# An antibody Fv against Complexin-2, mutation by mutation

The starting design is an antibody Fv that meets Complexin-2 with both its heavy and light chains. All structures and binding outcomes here are computed predictions, and none comes from an assay.

Target sequence: MSNVRFDELELMLMAMFEQPTLKETIQMLTEVQPLVAEDAEMAALVQQTIPKMQQLNEQQFKGLELEWYRPEETEGKNVK

Starting design: VH: QITLKESGPTLVKPTQTLTLTCTFSGFSSTTKVPVDSWIRQPPGKALEWLASILWDDGKFYNPSLKSRLTVTKDTSKNQVVLTMTNMDPVDTATYYCARLGLGNRYYWGQGTLVTVSS VL: DIQMTQSPSSLSTSVGDRVTITCRASQDINYYLAWYQQKPGKAPKLLIYDADKLSSGVASRFSGSGSGTDFTFTISSLQPEDVATYFCQQTRRYPRTFGQGTKLEIK

This is the structural model for those sequences.
Amino acid sequence: MSNVRFDELELMLMAMFEQPTLKETIQMLTEVQPLVAEDAEMAALVQQTIPKMQQLNEQQFKGLELEWYRPEETEGKNVK
Amino acid sequence: QITLKESGPTLVKPTQTLTLTCTFSGFSSTTKVPVDSWIRQPPGKALEWLASILWDDGKFYNPSLKSRLTVTKDTSKNQVVLTMTNMDPVDTATYYCARLGLGNRYYWGQGTLVTVSS
Amino acid sequence: DIQMTQSPSSLSTSVGDRVTITCRASQDINYYLAWYQQKPGKAPKLLIYDADKLSSGVASRFSGSGSGTDFTFTISSLQPEDVATYFCQQTRRYPRTFGQGTKLEIK
């Protein structure tokens, strides 16, 4: 049982790159890592988040309810 | 030293549009991960979150005010801008900007009082 | 929207006393709860995040506990500089919502 906690920026990062499964989401972040290497803070966020996600199982990952951390740019507007 | 500074008018008339700018100082020029927010506090009342903008330009708005709010950012100027339309005397409040950075470091501006009256 | 209810609304106590303030969320927010200190005319200052984690540079006399819907903020030994309003904020969901505050005074 993992007791790892995620902070707000980590949850937002995971929500941004969320895939259908934990494994696929970790893979997506791993593929993003070299693309953000010149952004020191984004690189650090990705680097600290991946090892924490590796401590989860799929049930714990779904329990994060990442949909609440995705931007709502179209929510509340009547344009879709 | 890291600072946030709200700027804009301190007095607006009802129905006018308020534009506030938050300018960030003391952050690295490569700081691009933050979540920036606008929060207001009417005199003697609780804080009310208005909007947030993420590093990738994703946005969240308070649903009770969403039709009146626009938040944008210009990372090259280290600025975040809030626009709030159709101001009313009940919108009189101190307006704060805030930044959440890595390590759960949360920074607040000093606030600017905006009074809405004729 | 998640409503945050604080108790008490005000508190007057002596230097050196233990202070306890509670915050209740209208629905389960896990540990996504922050505590702030606000002095008159000043911006809020983050003291505690994630229910029980001390923010950087914050004195160790401040602490938090709880999860789910019931949360407690504690000052272990009140100091004169701790006169302020204290409030919680849930960070589980948008819209972010705040407690109404607890005004802390010294006798």

Binder residues are labelled heavy or light, and the others belong to the target. Numbering runs sequentially along each chain and follows no antibody scheme.

The heavy chain covers a hydrophobic helical surface, with heavy W55 against L9, M12, L13, M16 and M42. The light chain pairs charges: light D52 with R5, light R96 with E8, and light R92 and R93 with E65.

## The helical face and neighbouring loops

Heavy T30 grazes D39, heavy K32 rests on it, heavy L54 lies against M12, and heavy G58 just reaches P71. What happens with heavy T30→S, K32→T, L54→Y and G58→N?

Predicted binding is stronger, so this design becomes the reference, the running best on which new trials build. Heavy T32 hydrogen-bonds to D39 and, through its backbone, to E41, which heavy S30 brushes. Heavy Y54 keeps M12 and hydrogen-bonds to E8, while heavy N58 meets M12 and P71. Added polar bonds and fuller packing probably help, though no single mutation can take the credit.

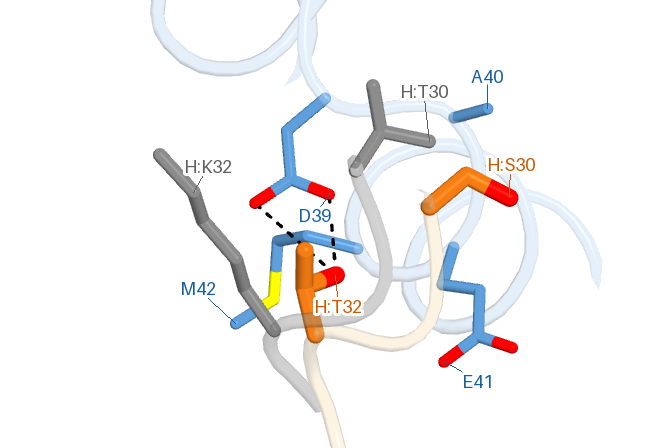
Heavy K32→T and T30→S near D39 and E41, with old side chains gray, new ones orange and target residues blue. Each close-up shows one of several predicted models, with close polar atoms joined by dashes; the text follows the consensus of the predictions, so the two can differ.

Heavy F60 spans M12, Y69, R70 and P71, and light Y94 hydrogen-bonds to E8. How do heavy F60→L and light Y94→I fare?

The pair is predicted to be damaging and is dropped. Heavy L60 retains only P71, and light I94 touches W68 instead of E8. Losing the broad ring, the hydroxyl or both could be responsible.

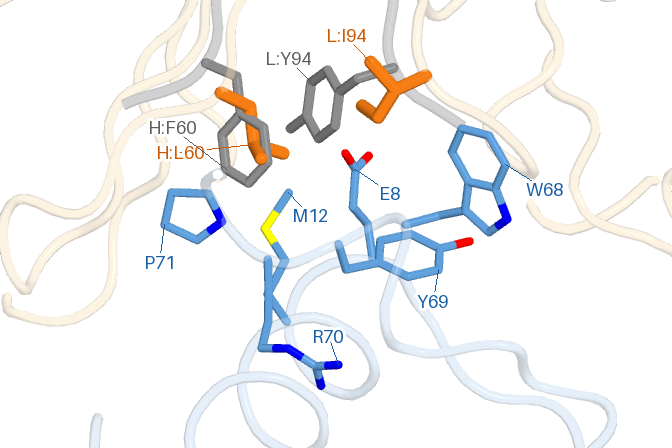
Heavy F60→L and light Y94→I with E8, M12 and W68 through P71.

Heavy G101 lies just within reach of L9. What does heavy G101→Y do?

Predicted binding is much weaker, so glycine stays. The tyrosine only skims L9 and E41, while heavy W55 loses L45 and light Y32 loses its bond to the F6 backbone. The bulky ring may disturb how the Fv sits.

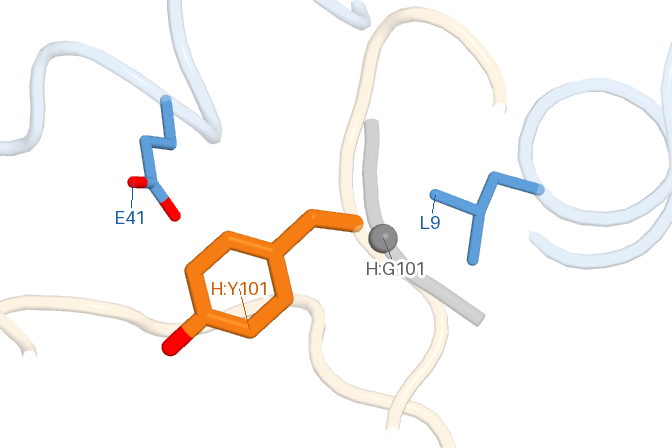
Heavy G101→Y beside L9 and E41.

Light Y32 touches L11 and bonds to the F6 backbone, while light R96 forms a salt bridge with E8. What follows from light Y32→V and R96→S?

Predicted binding weakens, and the reference stands. Neither smaller residue keeps a steady hold on the target, and a new salt bridge from heavy K66 to E73 apparently cannot compensate.

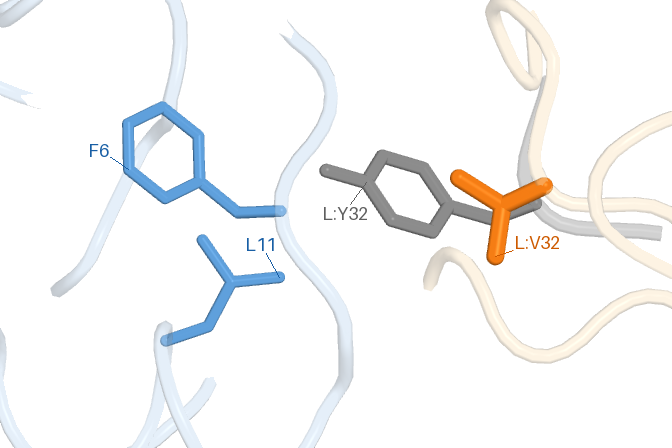
Light Y32→V near F6 and L11.

Heavy N58 sits against M12 and P71. Does heavy N58→F make a difference?

It is predicted to be tolerated, without gain, and asparagine stays. The ring touches the same residues, suggesting that this position accepts quite different side chains.

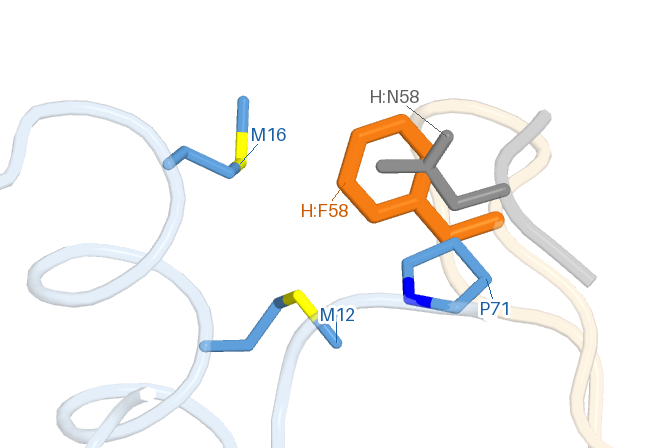
Heavy N58→F with M12, M16 and P71.

## The charged rim

Light K53 grazes R5, and light S55 has no steady partner on the target. What comes of light K53→T and S55→Q?

Together they are predicted to be advantageous, and both enter the reference. The contacts do not explain this, since light T53 still only grazes R5 and light Q55 stays unengaged. Removing a positive charge near the arginine is one possible reason.

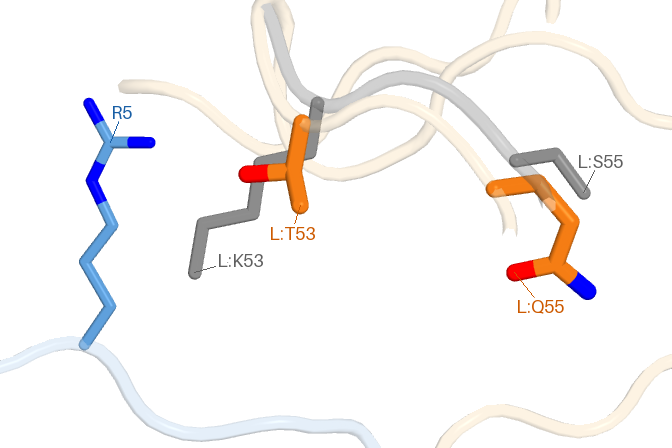
Light K53→T and S55→Q with R5.

Light R93 pairs with E65 and leans on W68. How much does light R93→K matter?

Predicted binding is about the same, and arginine is retained. Lysine keeps W68 but loses the salt bridge, which therefore seems dispensable here.

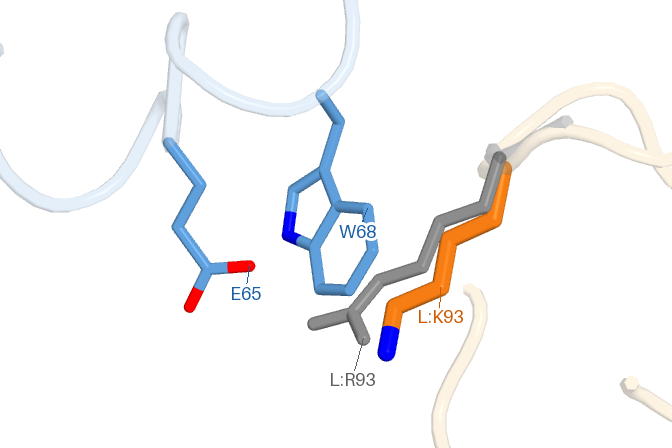
Light R93→K beside E65 and W68.

## In and around the methionine patch

Heavy D56 rests on M16. What is the effect of heavy D56→N?

This mutation is predicted to be advantageous and is carried forward. Heavy N56 contacts both M12 and M16, while heavy Y54 gains Y69 and heavy W55 regains L13, a contact lost in the first trial. A neutral amide probably costs less to bury against methionines than a similarly sized carboxylate, which holds water tightly.

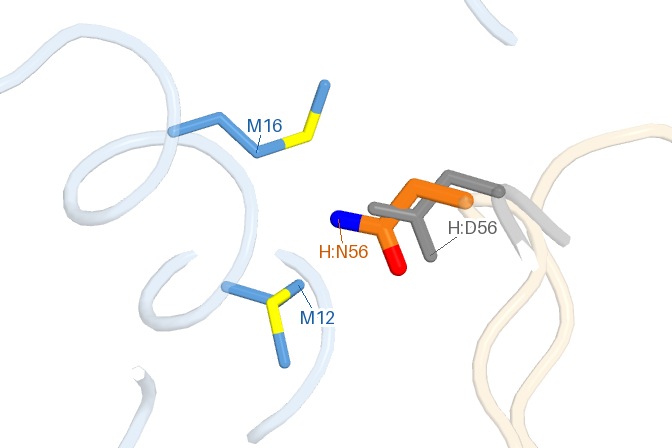
Heavy D56→N against M12 and M16.

Heavy G101 still makes only glancing contact with L9. What about heavy G101→T?

Threonine is predicted to be tolerated, leaving the reference unchanged. It too merely brushes L9. Taken with the tyrosine trial, this suggests room for a small side chain but not a large ring.

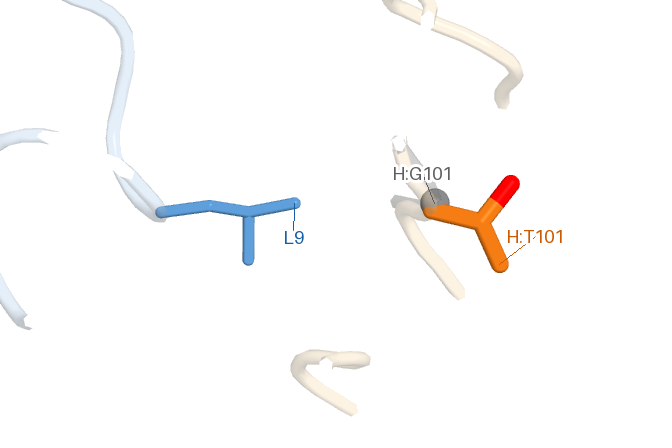
Heavy G101→T beside L9.

Heavy W55 covers L9, M12, L13, M16 and L45. Heavy N56 touches M12 and M16, heavy N58 touches M12 and P71, and heavy L102 meets E41 and L45. How does the design respond to heavy W55→L, N56→R, N58→I and L102→F?

Predicted binding is weaker, and none is kept. Heavy L55 reaches only M16, and heavy R56 has no stable contact. Heavy I58 meets M16 and P71, and heavy F102 adds A44. Thinner coverage of the hydrophobic patch probably outweighs the additions.

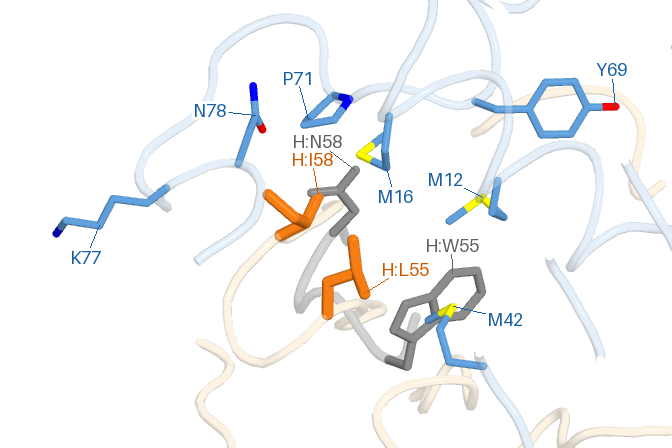
Heavy W55→L and N58→I with M12, M16, M42, Y69 and P71.

Heavy Y106 has no lasting contact with the target. Does heavy Y106→E change anything?

Predicted binding holds roughly level, and tyrosine stays. Glutamate is equally unengaged, which likely explains the tolerance, although heavy L100 loses its contact with L9.

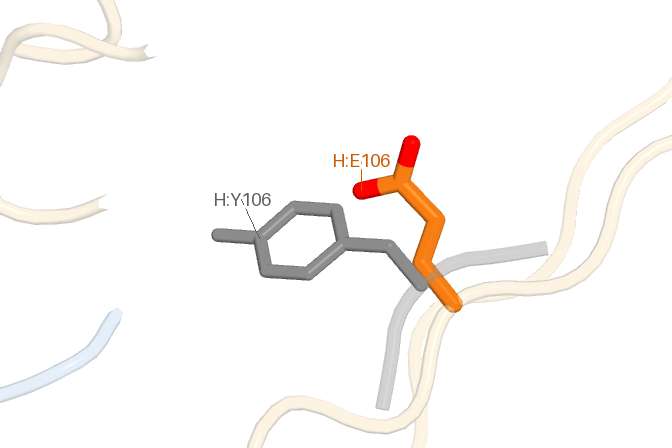
Heavy Y106→E, with no target residue near enough to draw.

## The hydrophobic core and its flanks

Heavy W55 lies across the patch around M12, while light Y31 rests on R5 and bonds to the F6 backbone. Where do heavy W55→L and light Y31→N lead?

They are predicted to be severely damaging and are discarded. No reliable pose emerges, so the new contacts cannot be described. Removing aromatic anchors from both chains may be the cause, but their shares cannot be separated.

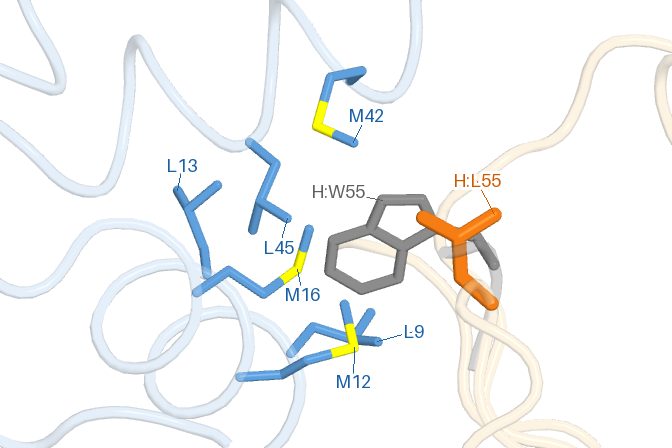
Heavy W55→L with L9, M12, L13, M16, M42 and L45.

Heavy K59 skims P71, light Y32 touches L11, light D52 pairs with R5, and light R93 engages E65 and W68. What if heavy K59→F is combined with light Y32→T, D52→E and R93→L?

The set gives weaker predicted binding and is left behind. Heavy F59 finds K77 and N78, and light E52 preserves the salt bridge. However, light T32 lets go of L11, and light L93 keeps only W68. Since light R93→K shed its bridge harmlessly, suspicion falls on the missing tyrosine, though the lost positive charges could also matter.

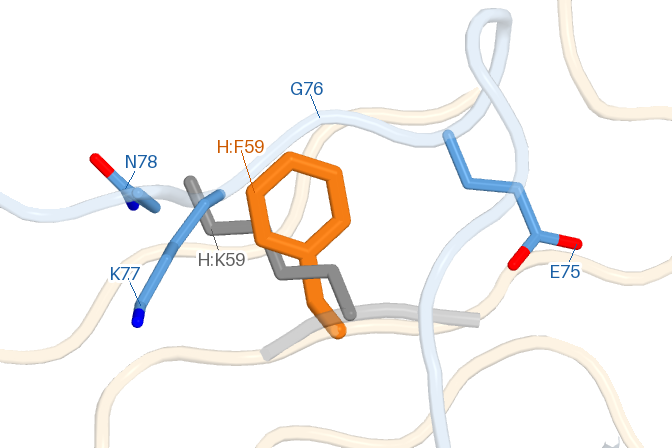
Heavy K59→F near E75 through N78.

Heavy N56 lies against M12 and M16, and heavy K59 hardly reaches P71. What do heavy N56→D and K59→I bring?

This pair is predicted to be damaging, so the reference holds. Heavy I59 only grazes P71 and T74. Heavy D56 loses M12, heavy Y54 loses Y69, and heavy W55 loses L13. This mirrors the earlier gain and supports a preference for the neutral amide.

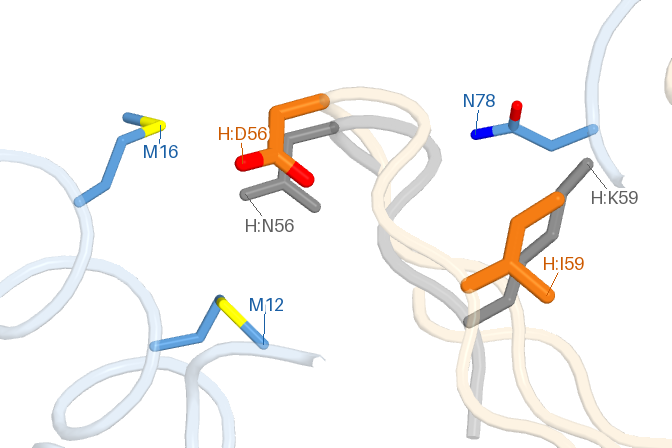
Heavy N56→D and K59→I with M12, M16 and N78.

Heavy R105 has no steady target contact. Light Y31 holds R5 and the F6 backbone, light R92 holds E65 and the G63 backbone, and light R93 meets E65 and W68. How does heavy R105→L fare with light Y31→W, R92→F and R93→K?

Predicted binding is far weaker, and the set is dropped. Light W31 keeps R5 but loses the backbone bond, and light F92 disengages. Light K93 retains both partners this time, while heavy L105 remains free of the target. The lost polar contacts are the likeliest explanation.

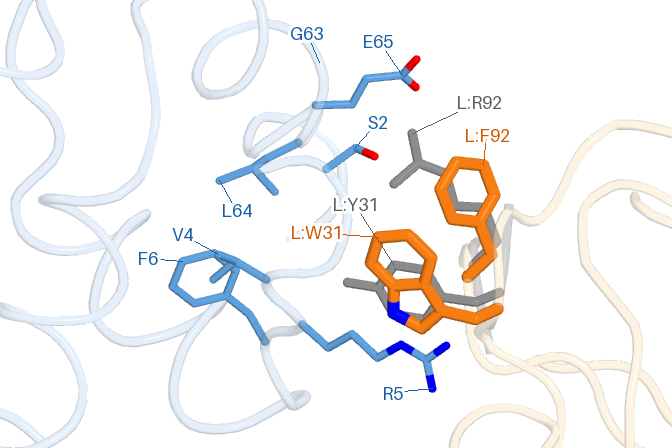
Light Y31→W and R92→F with R5, F6, G63 and E65.

Heavy T31 touches E41, heavy N56 meets M12 and M16, heavy F60 links M12 with Y69 through P71, and light Y32 rests on L11. What results from heavy T31→R, N56→V and F60→L with light Y32→V?

The combination is predicted to be highly damaging and is not adopted. Heavy R31, heavy V56 and light V32 all lack steady contacts, and heavy L60 again keeps only P71. Light R92 and Y94 gain hydrogen bonds, apparently too little to offset such widespread loss of packing.

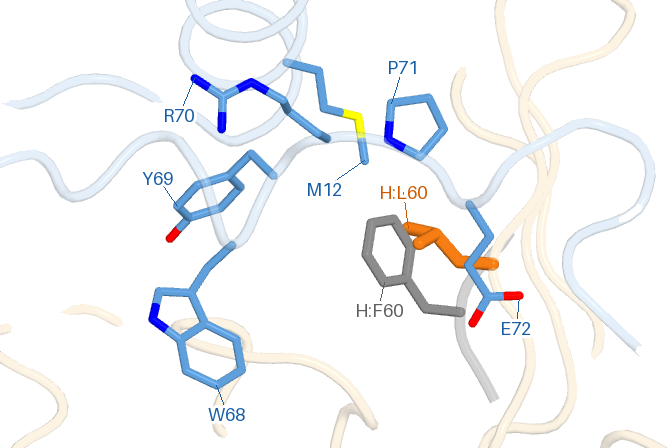
Heavy F60→L with M12 and W68 through E72.

## The whole interface

The best design carries heavy T30→S, K32→T, L54→Y, D56→N and G58→N, with light K53→T and S55→Q. Its predicted binding is far stronger than that of the start, and its interface is modelled with confidence.

Final design: VH: QITLKESGPTLVKPTQTLTLTCTFSGFSSSTTVPVDSWIRQPPGKALEWLASIYWNDNKFYNPSLKSRLTVTKDTSKNQVVLTMTNMDPVDTATYYCARLGLGNRYYWGQGTLVTVSS VL: DIQMTQSPSSLSTSVGDRVTITCRASQDINYYLAWYQQKPGKAPKLLIYDADTLQSGVASRFSGSGSGTDFTFTISSLQPEDVATYFCQQTRRYPRTFGQGTKLEIK

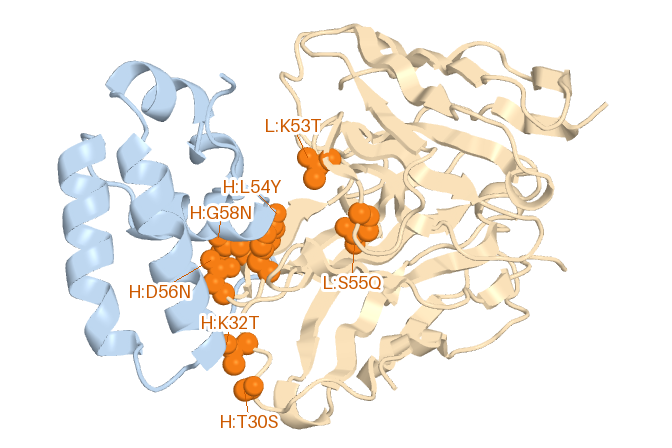
The final complex, with the target pale blue, the binder pale orange and side chains that differ from the start as orange spheres.

What does this target want from a binder? The predictions favor broad aromatic cover of the hydrophobic surface around M12, supplied by heavy Y54, W55 and F60, with neutral heavy N56 beside the methionines. At the acidic edge, they favor a design in which small, polar heavy T32 bonds to D39 and E41.

On the light chain, they favor tyrosines and complementary charges: light Y31 at R5 and F6, light Y32 at L11, light D52 opposite R5, light R92 opposite E65 and light R96 opposite E8. Most of these preferences are inferred from mutations made in groups.

Single mutations suggest some freedom at heavy N58, heavy Y106 and light R93. The predictions disfavor a bulky ring at heavy position 101, a carboxylate at heavy position 56, and combinations that shrink the contacting aromatics or strip away the light chain's polar bonds.